Mutating a minibinder against a Bacteroidota acyltransferase

The target, an acyltransferase from Bacteroidota or possibly one domain of it: MEPYCRLIGEPKIVIGNNFYANSGCHFLGEIKIGDDVMIGPKTIIWGRDHGMKKGIKMNLQDHTNLPVEIGDDVWIGAGVIILKGVNIGNGAVVGAGSLVSKSVPENAIVVGNPAKIVKYREAE

The starting binder, 73 residues long: SSAEGFAKKQEYKARLENAPESERMAIVEEMFAYFAQYGNEDLEAVGEVLAYVYLPPAQYDEMEALFDKYFGN

Predicted starting complex, target first:
Amino acid sequence: MEPYCRLIGEPKIVIGNNFYANSGCHFLGEIKIGDDVMIGPKTIIWGRDHGMKKGIKMNLQDHTNLPVEIGDDVWIGAGVIILKGVNIGNGAVVGAGSLVSKSVPENAIVVGNPAKIVKYREAE
Amino acid sequence: SSAEGFAKKQEYKARLENAPESERMAIVEEMFAYFAQYGNEDLEAVGEVLAYVYLPPAQYDEMEALFDKYFGN
Repeated sequence: MEPYCRLIGEPKIVIGNNFYANSGCHFLGEIKIGDDVMIGPKTIIWGRDHGMKKGIKMNLQDHTNLPVEIGDDVWIGAGVIILKGVNIGNGAVVGAGSLVSKSVPENAIVVGNPAKIVKYREAE
Repeated sequence: SSAEGFAKKQEYKARLENAPESERMAIVEEMFAYFAQYGNEDLEAVGEVLAYVYLPPAQYDEMEALFDKYFGN
């Protein structure tokens, strides 16, 4: 099913129910994912601070620079790159090929390199 | 402009993905040098993550030294 999905960078990855990630995804660092999330192939999620290389400073308490958090009912396209510290709100949609360098609001549809909000999902 | 640098992201991702493993460090150094000229935190992060994804862990110490060389200010 997912022969090339990789979980890199110590198991600080928490995933909710009904999660689907297609082949070739790379999940690095600290990542929290909610329920009902779908991720297209070859997407990279990077939940690591710039300043943390080797020789860990061991203070991973700074929430502004640590995790990527993905809410519930999120659809992430193919070939997306999500950078550290990004929060993706519930119901968000990330278009294929997007570079997500800033948090995505609830129900927003973002596309682009870097990603920008193009629309919000309609209720109902 | 930063738009030109972001467009280069796709090019470097494809080059790294398709290159033999033995050639990837040279591509990574070229990429770091290219992105460093923009002074853009997002391009720096793109360079870092692509290096971690496409290089084997055995080369991470060398790669991190290169990263500090180009982005360490």

The site combines target strands carrying H26, L28, I44 and W46 with target loops carrying K42, K53, L83, L99, S101, N113 and P114. The binder meets it mainly through helices 1 and 3, with some contact from helix 4. All structures and outcomes here are a model's predictions, plausible but untested by experiment. Each design is compared with the baseline, the best design so far.

1. Q: What does G47->A do in binder helix 3? A: It ranks far worse and is discarded, with no reliable placement on the target. G47 makes no steady target contact, so lost contacts cannot explain this. Perhaps the fold has no room for a methyl group here.

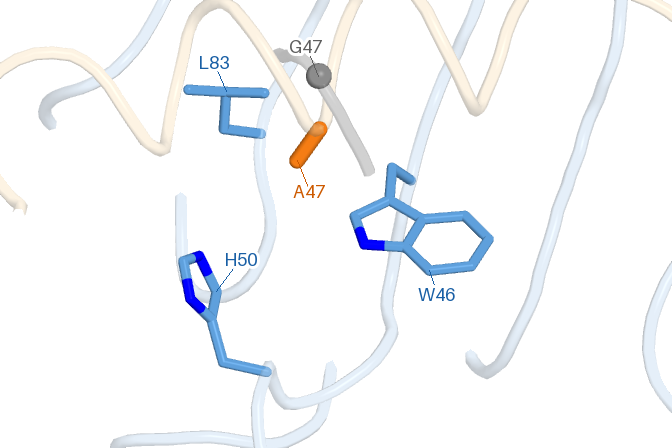
G47->A is overlaid on the baseline pose near target W46, H50 and L83, with the old side chain gray, the new one orange and target residues blue. Here and below, any dashes link polar atoms that lie close in one sampled model; some don't hold up in repeat predictions, and the text doesn't count them.

2. Q: How does K9->R/E64->S, in helices 1 and 4, compare? A: The calculation strongly disfavors the pair, and the baseline stays. Binder K9 lies against target L99 and binder E64 against target K53, but the mutant's pose is uncertain. Arginine may fit poorly beside leucine, or serine may be too short to reach the lysine; the effects cannot be separated.

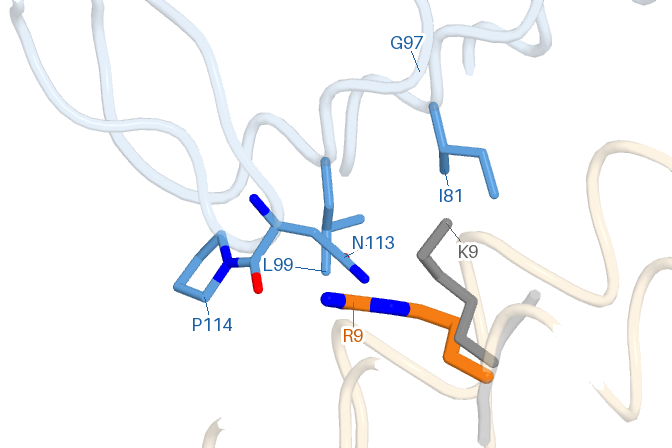
K9->R is overlaid on the baseline pose near target I81, L99 and N113.

3. Q: What about L50->F in helix 3? A: This is a much poorer predicted binder and is dropped. Binder L50 only grazes target I44 and I81, and with phenylalanine the model cannot settle on a complex. The rigid ring may crowd the interface or the binder's own core.

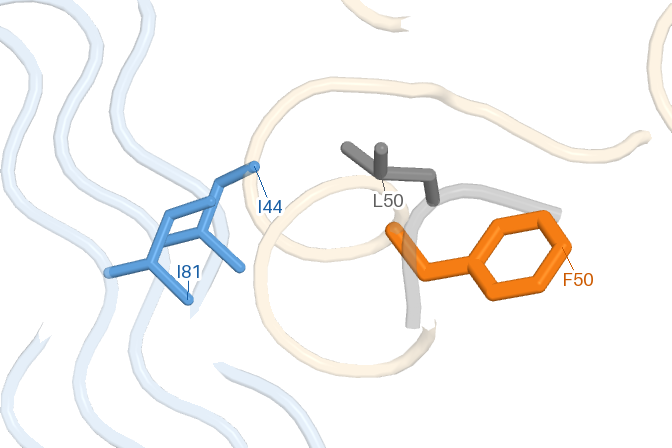
L50->F is overlaid on the baseline pose beside target I44 and I81.

4. Q: What follows from F67->L in helix 4? A: It is expected to hurt badly, so F67 stays. The binder's ring rests against target K53, whereas the leucine version has no dependable pose. An aromatic face suits lysine's long chain and charge, though the ring could equally be supporting the binder's fold.

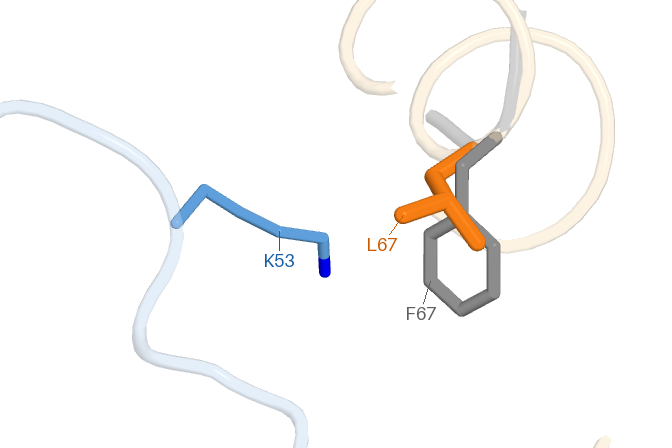
F67->L is overlaid on the baseline pose next to target K53.

5. Q: How does V49->Y/E64->Y, in helices 3 and 4, fare? A: It ranks far below the baseline and is set aside. Binder V49 sits against target W46 and binder E64 against target K53; with both tyrosines, the docking becomes doubtful. A large ring might not fit where valine does, but neither mutation is tested alone.

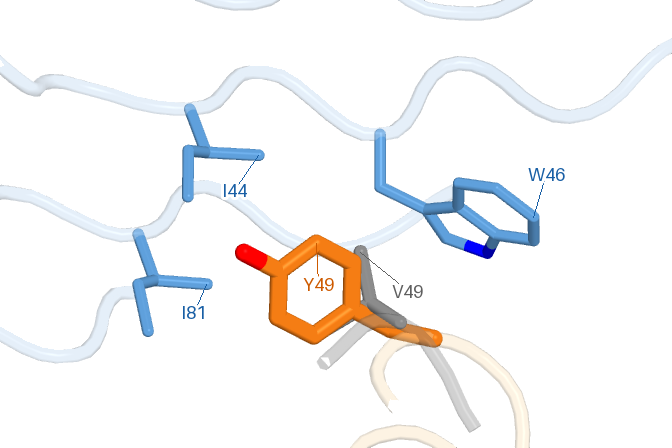
V49->Y is shown with target I44, W46 and I81.

6. Q: What happens with D42->V in helix 3? A: It is computed to be highly unfavorable and is not kept. Binder D42 hydrogen-bonds to target S101, and the mutant finds no convincing pose. Valine's side chain cannot accept that bond and is also a mediocre helix former, and either could contribute.

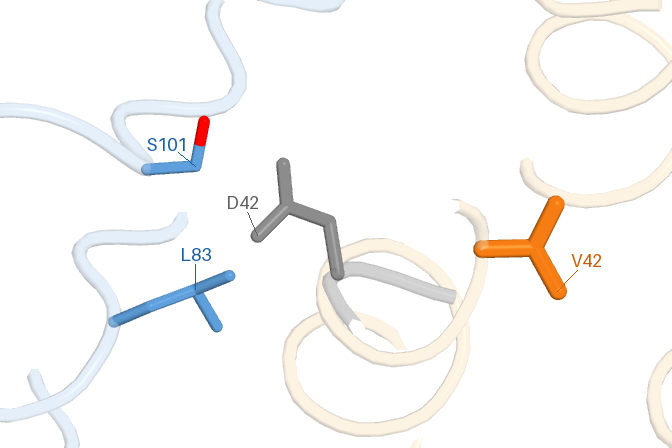
D42->V is overlaid on the baseline pose near target L83 and S101.

7. Q: And E48->D, in the same helix? A: It ranks about level, so the baseline stands. Like the glutamate, binder D48 leans on target W46, and it also touches and hydrogen-bonds to target H50. The shorter acid seems to be tolerated, although its extra bond brings no predicted advantage.

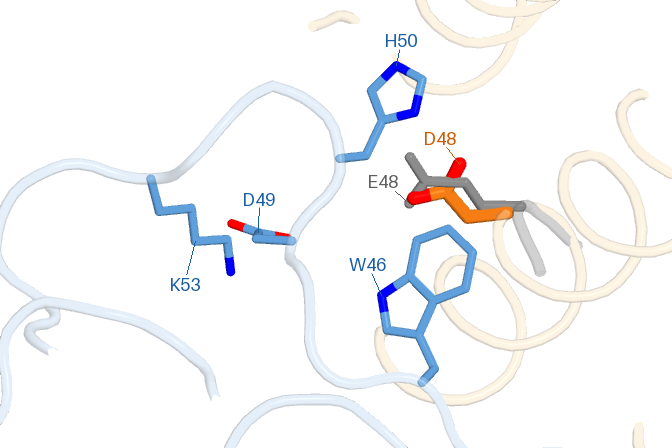
E48->D is shown with target W46, D49, H50 and K53.

8. Q: What does F6->L do in helix 1? A: The calculation is essentially indifferent, and F6 remains. The binder's phenylalanine covers target L99, N113 and P114, with a backbone hydrogen bond to N113. Leucine keeps only packing against N113. The contacts do not explain why that loss costs so little.

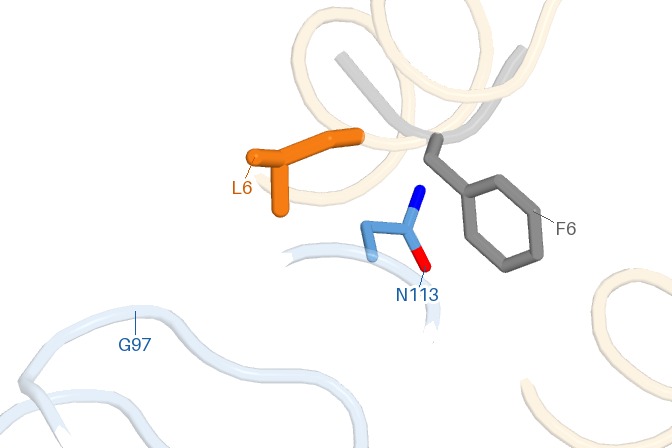
F6->L is shown near target G97 and N113, with the old binder overlaid on the new pose.

9. Q: How does Y52->F in helix 3 compare? A: It is computed to be roughly neutral and is not adopted. Binder Y52 touches target L28 and W46, while phenylalanine retains only W46. Elsewhere, binder K13 gains a hydrogen bond to the backbone of target K42. These changes may offset each other, and the hydroxyl appears dispensable.

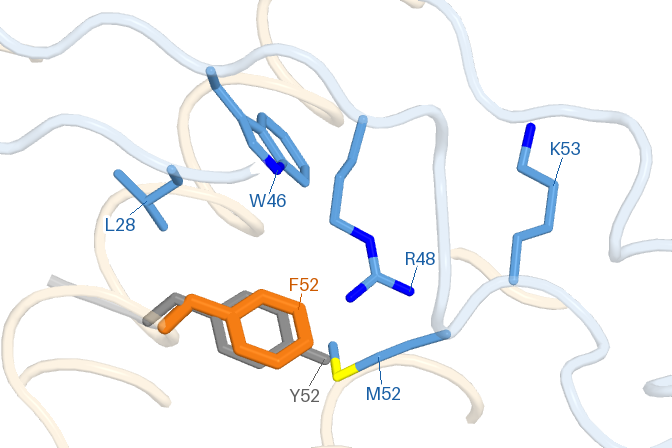
Y52->F is shown with target L28, W46, R48 and M52.

10. Q: What comes of K9->L in helix 1? A: It ranks better and becomes the baseline. Both side chains lie against target L99, so the partner is unchanged. The likely gain is chemical: leucine offers a wholly nonpolar surface and spares the binder from holding a charge beside a hydrophobic patch.

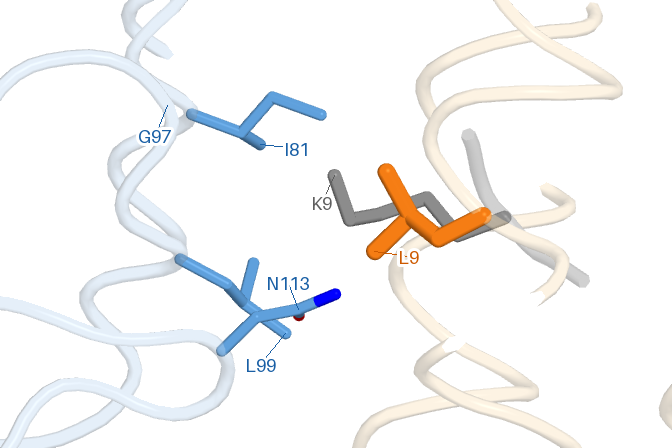
K9->L is shown with target I81, G97, L99 and N113.

11. Q: What about F6->W/V53->Q, in helices 1 and 3? A: This is a far poorer predicted binder, and the baseline holds. Binder F6 covers target L99, N113 and P114, while binder V53 nestles against target H26 and I44 and makes a backbone hydrogen bond with target R6. The mutant cannot be placed with confidence. Tryptophan's bulk, glutamine's polarity or both could be responsible.

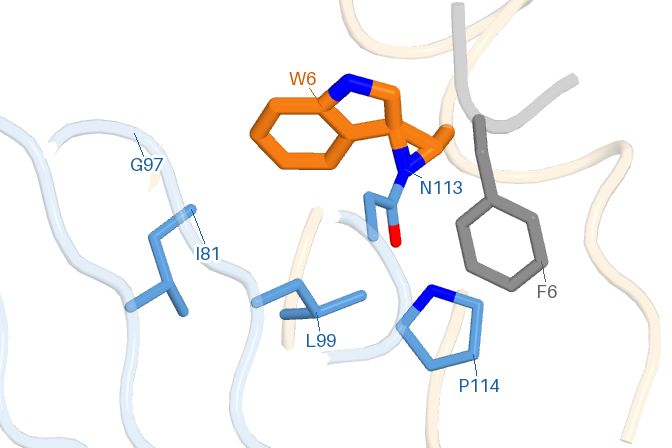
F6->W is shown with target I81, L99, N113 and P114.

12. Q: How does A45->D in helix 3 fare? A: It is favored by the calculation and joins L9 in the baseline. Binder A45 touches only target L83; aspartate keeps that contact, reaches target W46 and forms a salt bridge with target K84. The pose shifts, bringing binder L9 onto target I81 and binder V49 onto target L28, while binder Y52 leaves W46. The charge pair probably helps, and so may the new seating.

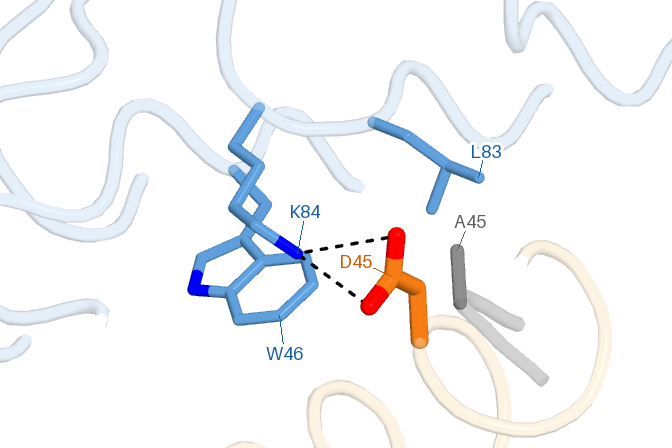
A45->D is shown with target W46, L83 and K84.

13. Q: What does A7->Q do in helix 1? A: The ranking hardly moves, and A7 stays. Alanine and glutamine alike merely brush target N113. This binder position seems too peripheral for a longer polar side chain to find a useful partner.

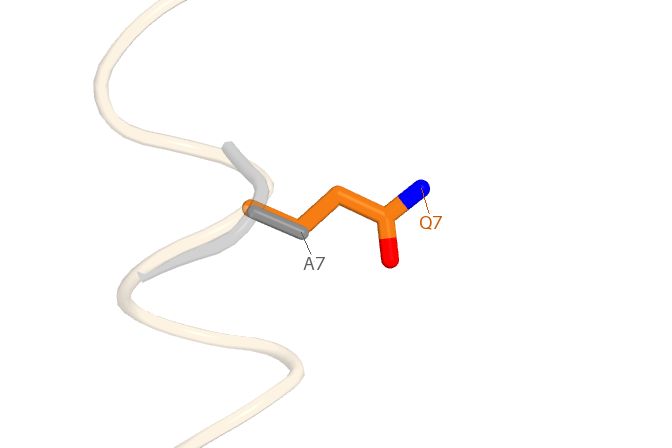
A7->Q is shown with no target residue near enough to be drawn.

14. Q: What follows from E17->N in helix 1? A: It is expected to hurt and is dropped. Binder E17 forms a salt bridge with target K42, whereas the shorter, neutral asparagine makes no lasting contact. The pose also moves, parting binder K13 from target I44 and binder V53 from target L28. The bridge may help hold the neighboring packing in place.

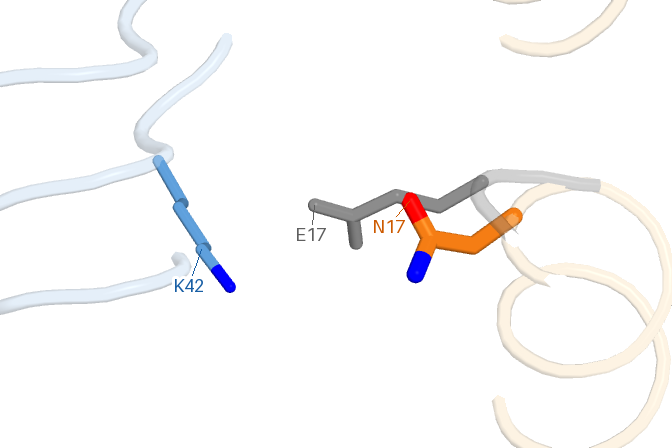
E17->N is shown with target K42.

15. Q: How does L9->I/P56->S, in helix 1 and a loop, compare? A: The pair is computed to be favorable, and both mutations enter the baseline. Binder L9 packs against target I81 and L99, while isoleucine only skims those residues and target N113. Binder position 56 has no steady target contact before or after. The contacts do not account for the gain, and neither mutation can be credited alone.

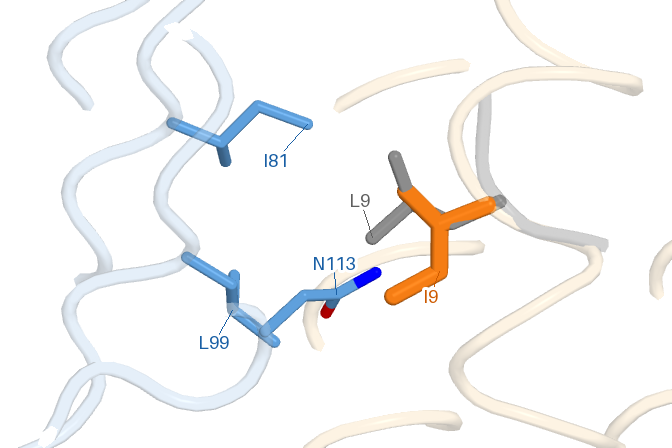
L9->I is shown with target I81, L99 and N113.

16. Q: What happens with E17->R/L50->V, in helices 1 and 3? A: It ranks worse and is not kept. Binder R17 replaces the salt bridge with a positive charge close to target K42, and binder V50 loses leucine's faint contact with target I44 and I81. Binder K13 loses its hydrogen bond to the K42 backbone and its packing on I44, though binder Y52 picks up target M52. Losing the acid is a plausible cause, given design 14, but valine may contribute.

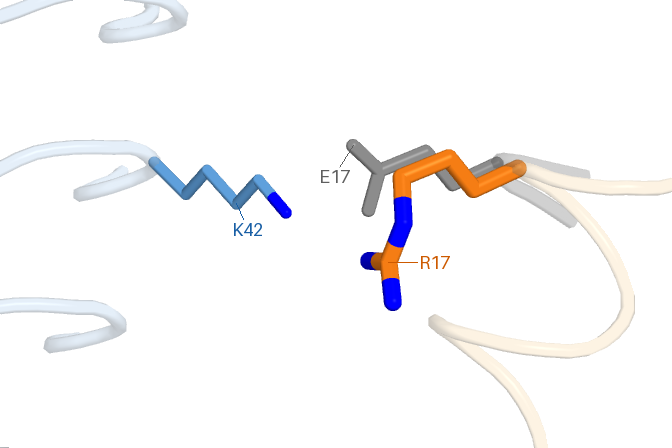
E17->R is shown with target K42.

17. Q: What about I9->N/E48->A, in helices 1 and 3? A: The calculation heavily disfavors it, leaving the baseline intact. Binder N9 trades light contact with target I81 and L99 for a hydrogen bond to target N113. Binder A48 still touches target W46 and adds target H50, but loses the salt bridge that the baseline's glutamate makes with target R48. The new contacts apparently cannot compensate, though which mutation costs more is unknown.

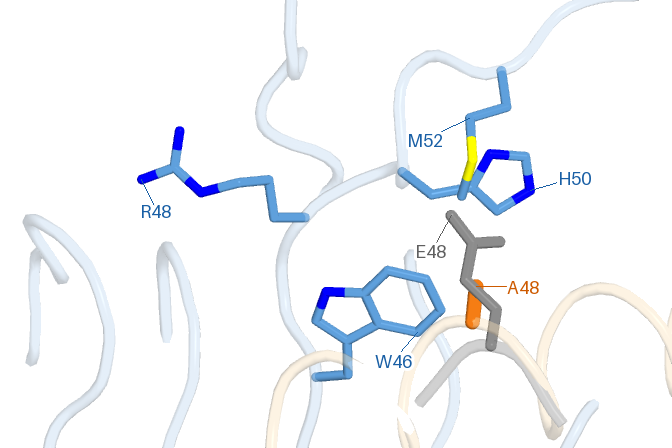
E48->A is shown with target W46, R48, H50 and M52.

18. Q: How does S1->G/D45->E, at the N-terminus and in helix 3, fare? A: It ties approximately with the baseline, which is retained. Binder position 1 has no steady target contact either way. Binder E45 keeps target L83 and the bridge to target K84, adds packing and a backbone hydrogen bond with K84, and leaves target W46. As the pose shifts, binder Y52 regains W46 and binder V49 loses target L28. Either acid seems able to serve K84.

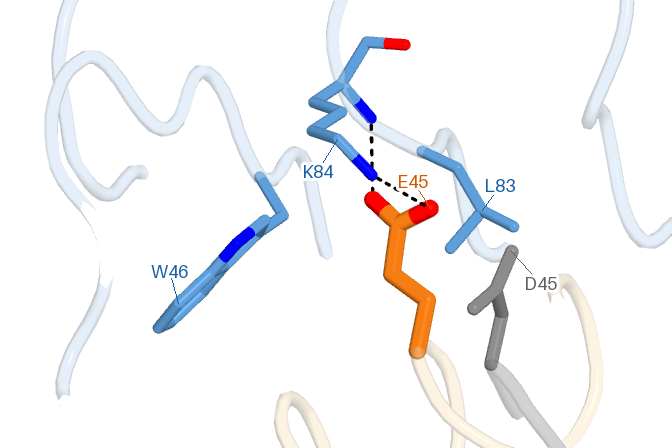
D45->E is shown with target W46, L83 and K84.

The best design overall is design 15, carrying K9->I/A45->D/P56->S. It ranks far better than the start, and its predicted interface is confident.

Its sequence: SSAEGFAKIQEYKARLENAPESERMAIVEEMFAYFAQYGNEDLEDVGEVLAYVYLSPAQYDEMEALFDKYFGN

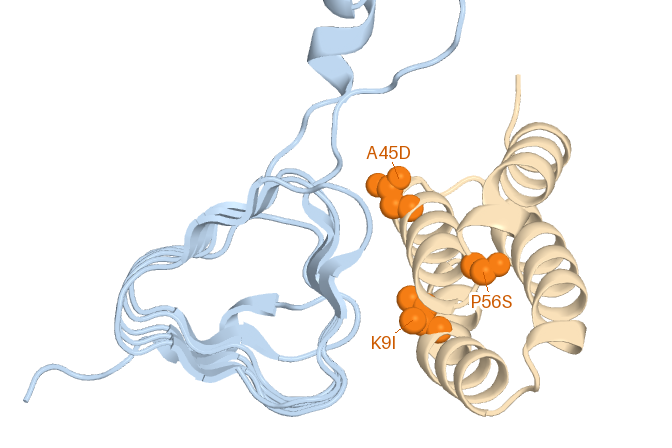
The final complex is shown with the target pale blue, the binder pale orange and side chains that differ from the start as orange spheres.

What does this target want? The predictions favor a nonpolar center bordered by acids. In binder helix 3, V46 covers target L83 and L99, V49 covers target L28 and W46, and V53 covers target H26, L28 and I44. In helix 1, F6 covers target L99 and P114, although leucine ranks similarly. Binder position 9 does best with leucine or isoleucine, facing target I81 and L99.

At the border, the predictions favor binder E17 against target K42, aspartate or glutamate at binder position 45 against target K84, and binder D42 bonded to target S101. An acid at binder position 48, near target R48, also looks worth keeping. Binder Q10 and K13 add hydrogen bonds to the backbone of target G79 and K42, respectively.

The calculation disfavors removing the acid at binder position 17 or 42, as well as G47->A, L50->F and F67->L, so even residues with little target contact deserve care. Larger side chains at binder positions 6, 49 and 53, arginine or asparagine at 9, and replacements for E64 are also suspect, though each appears only alongside another mutation.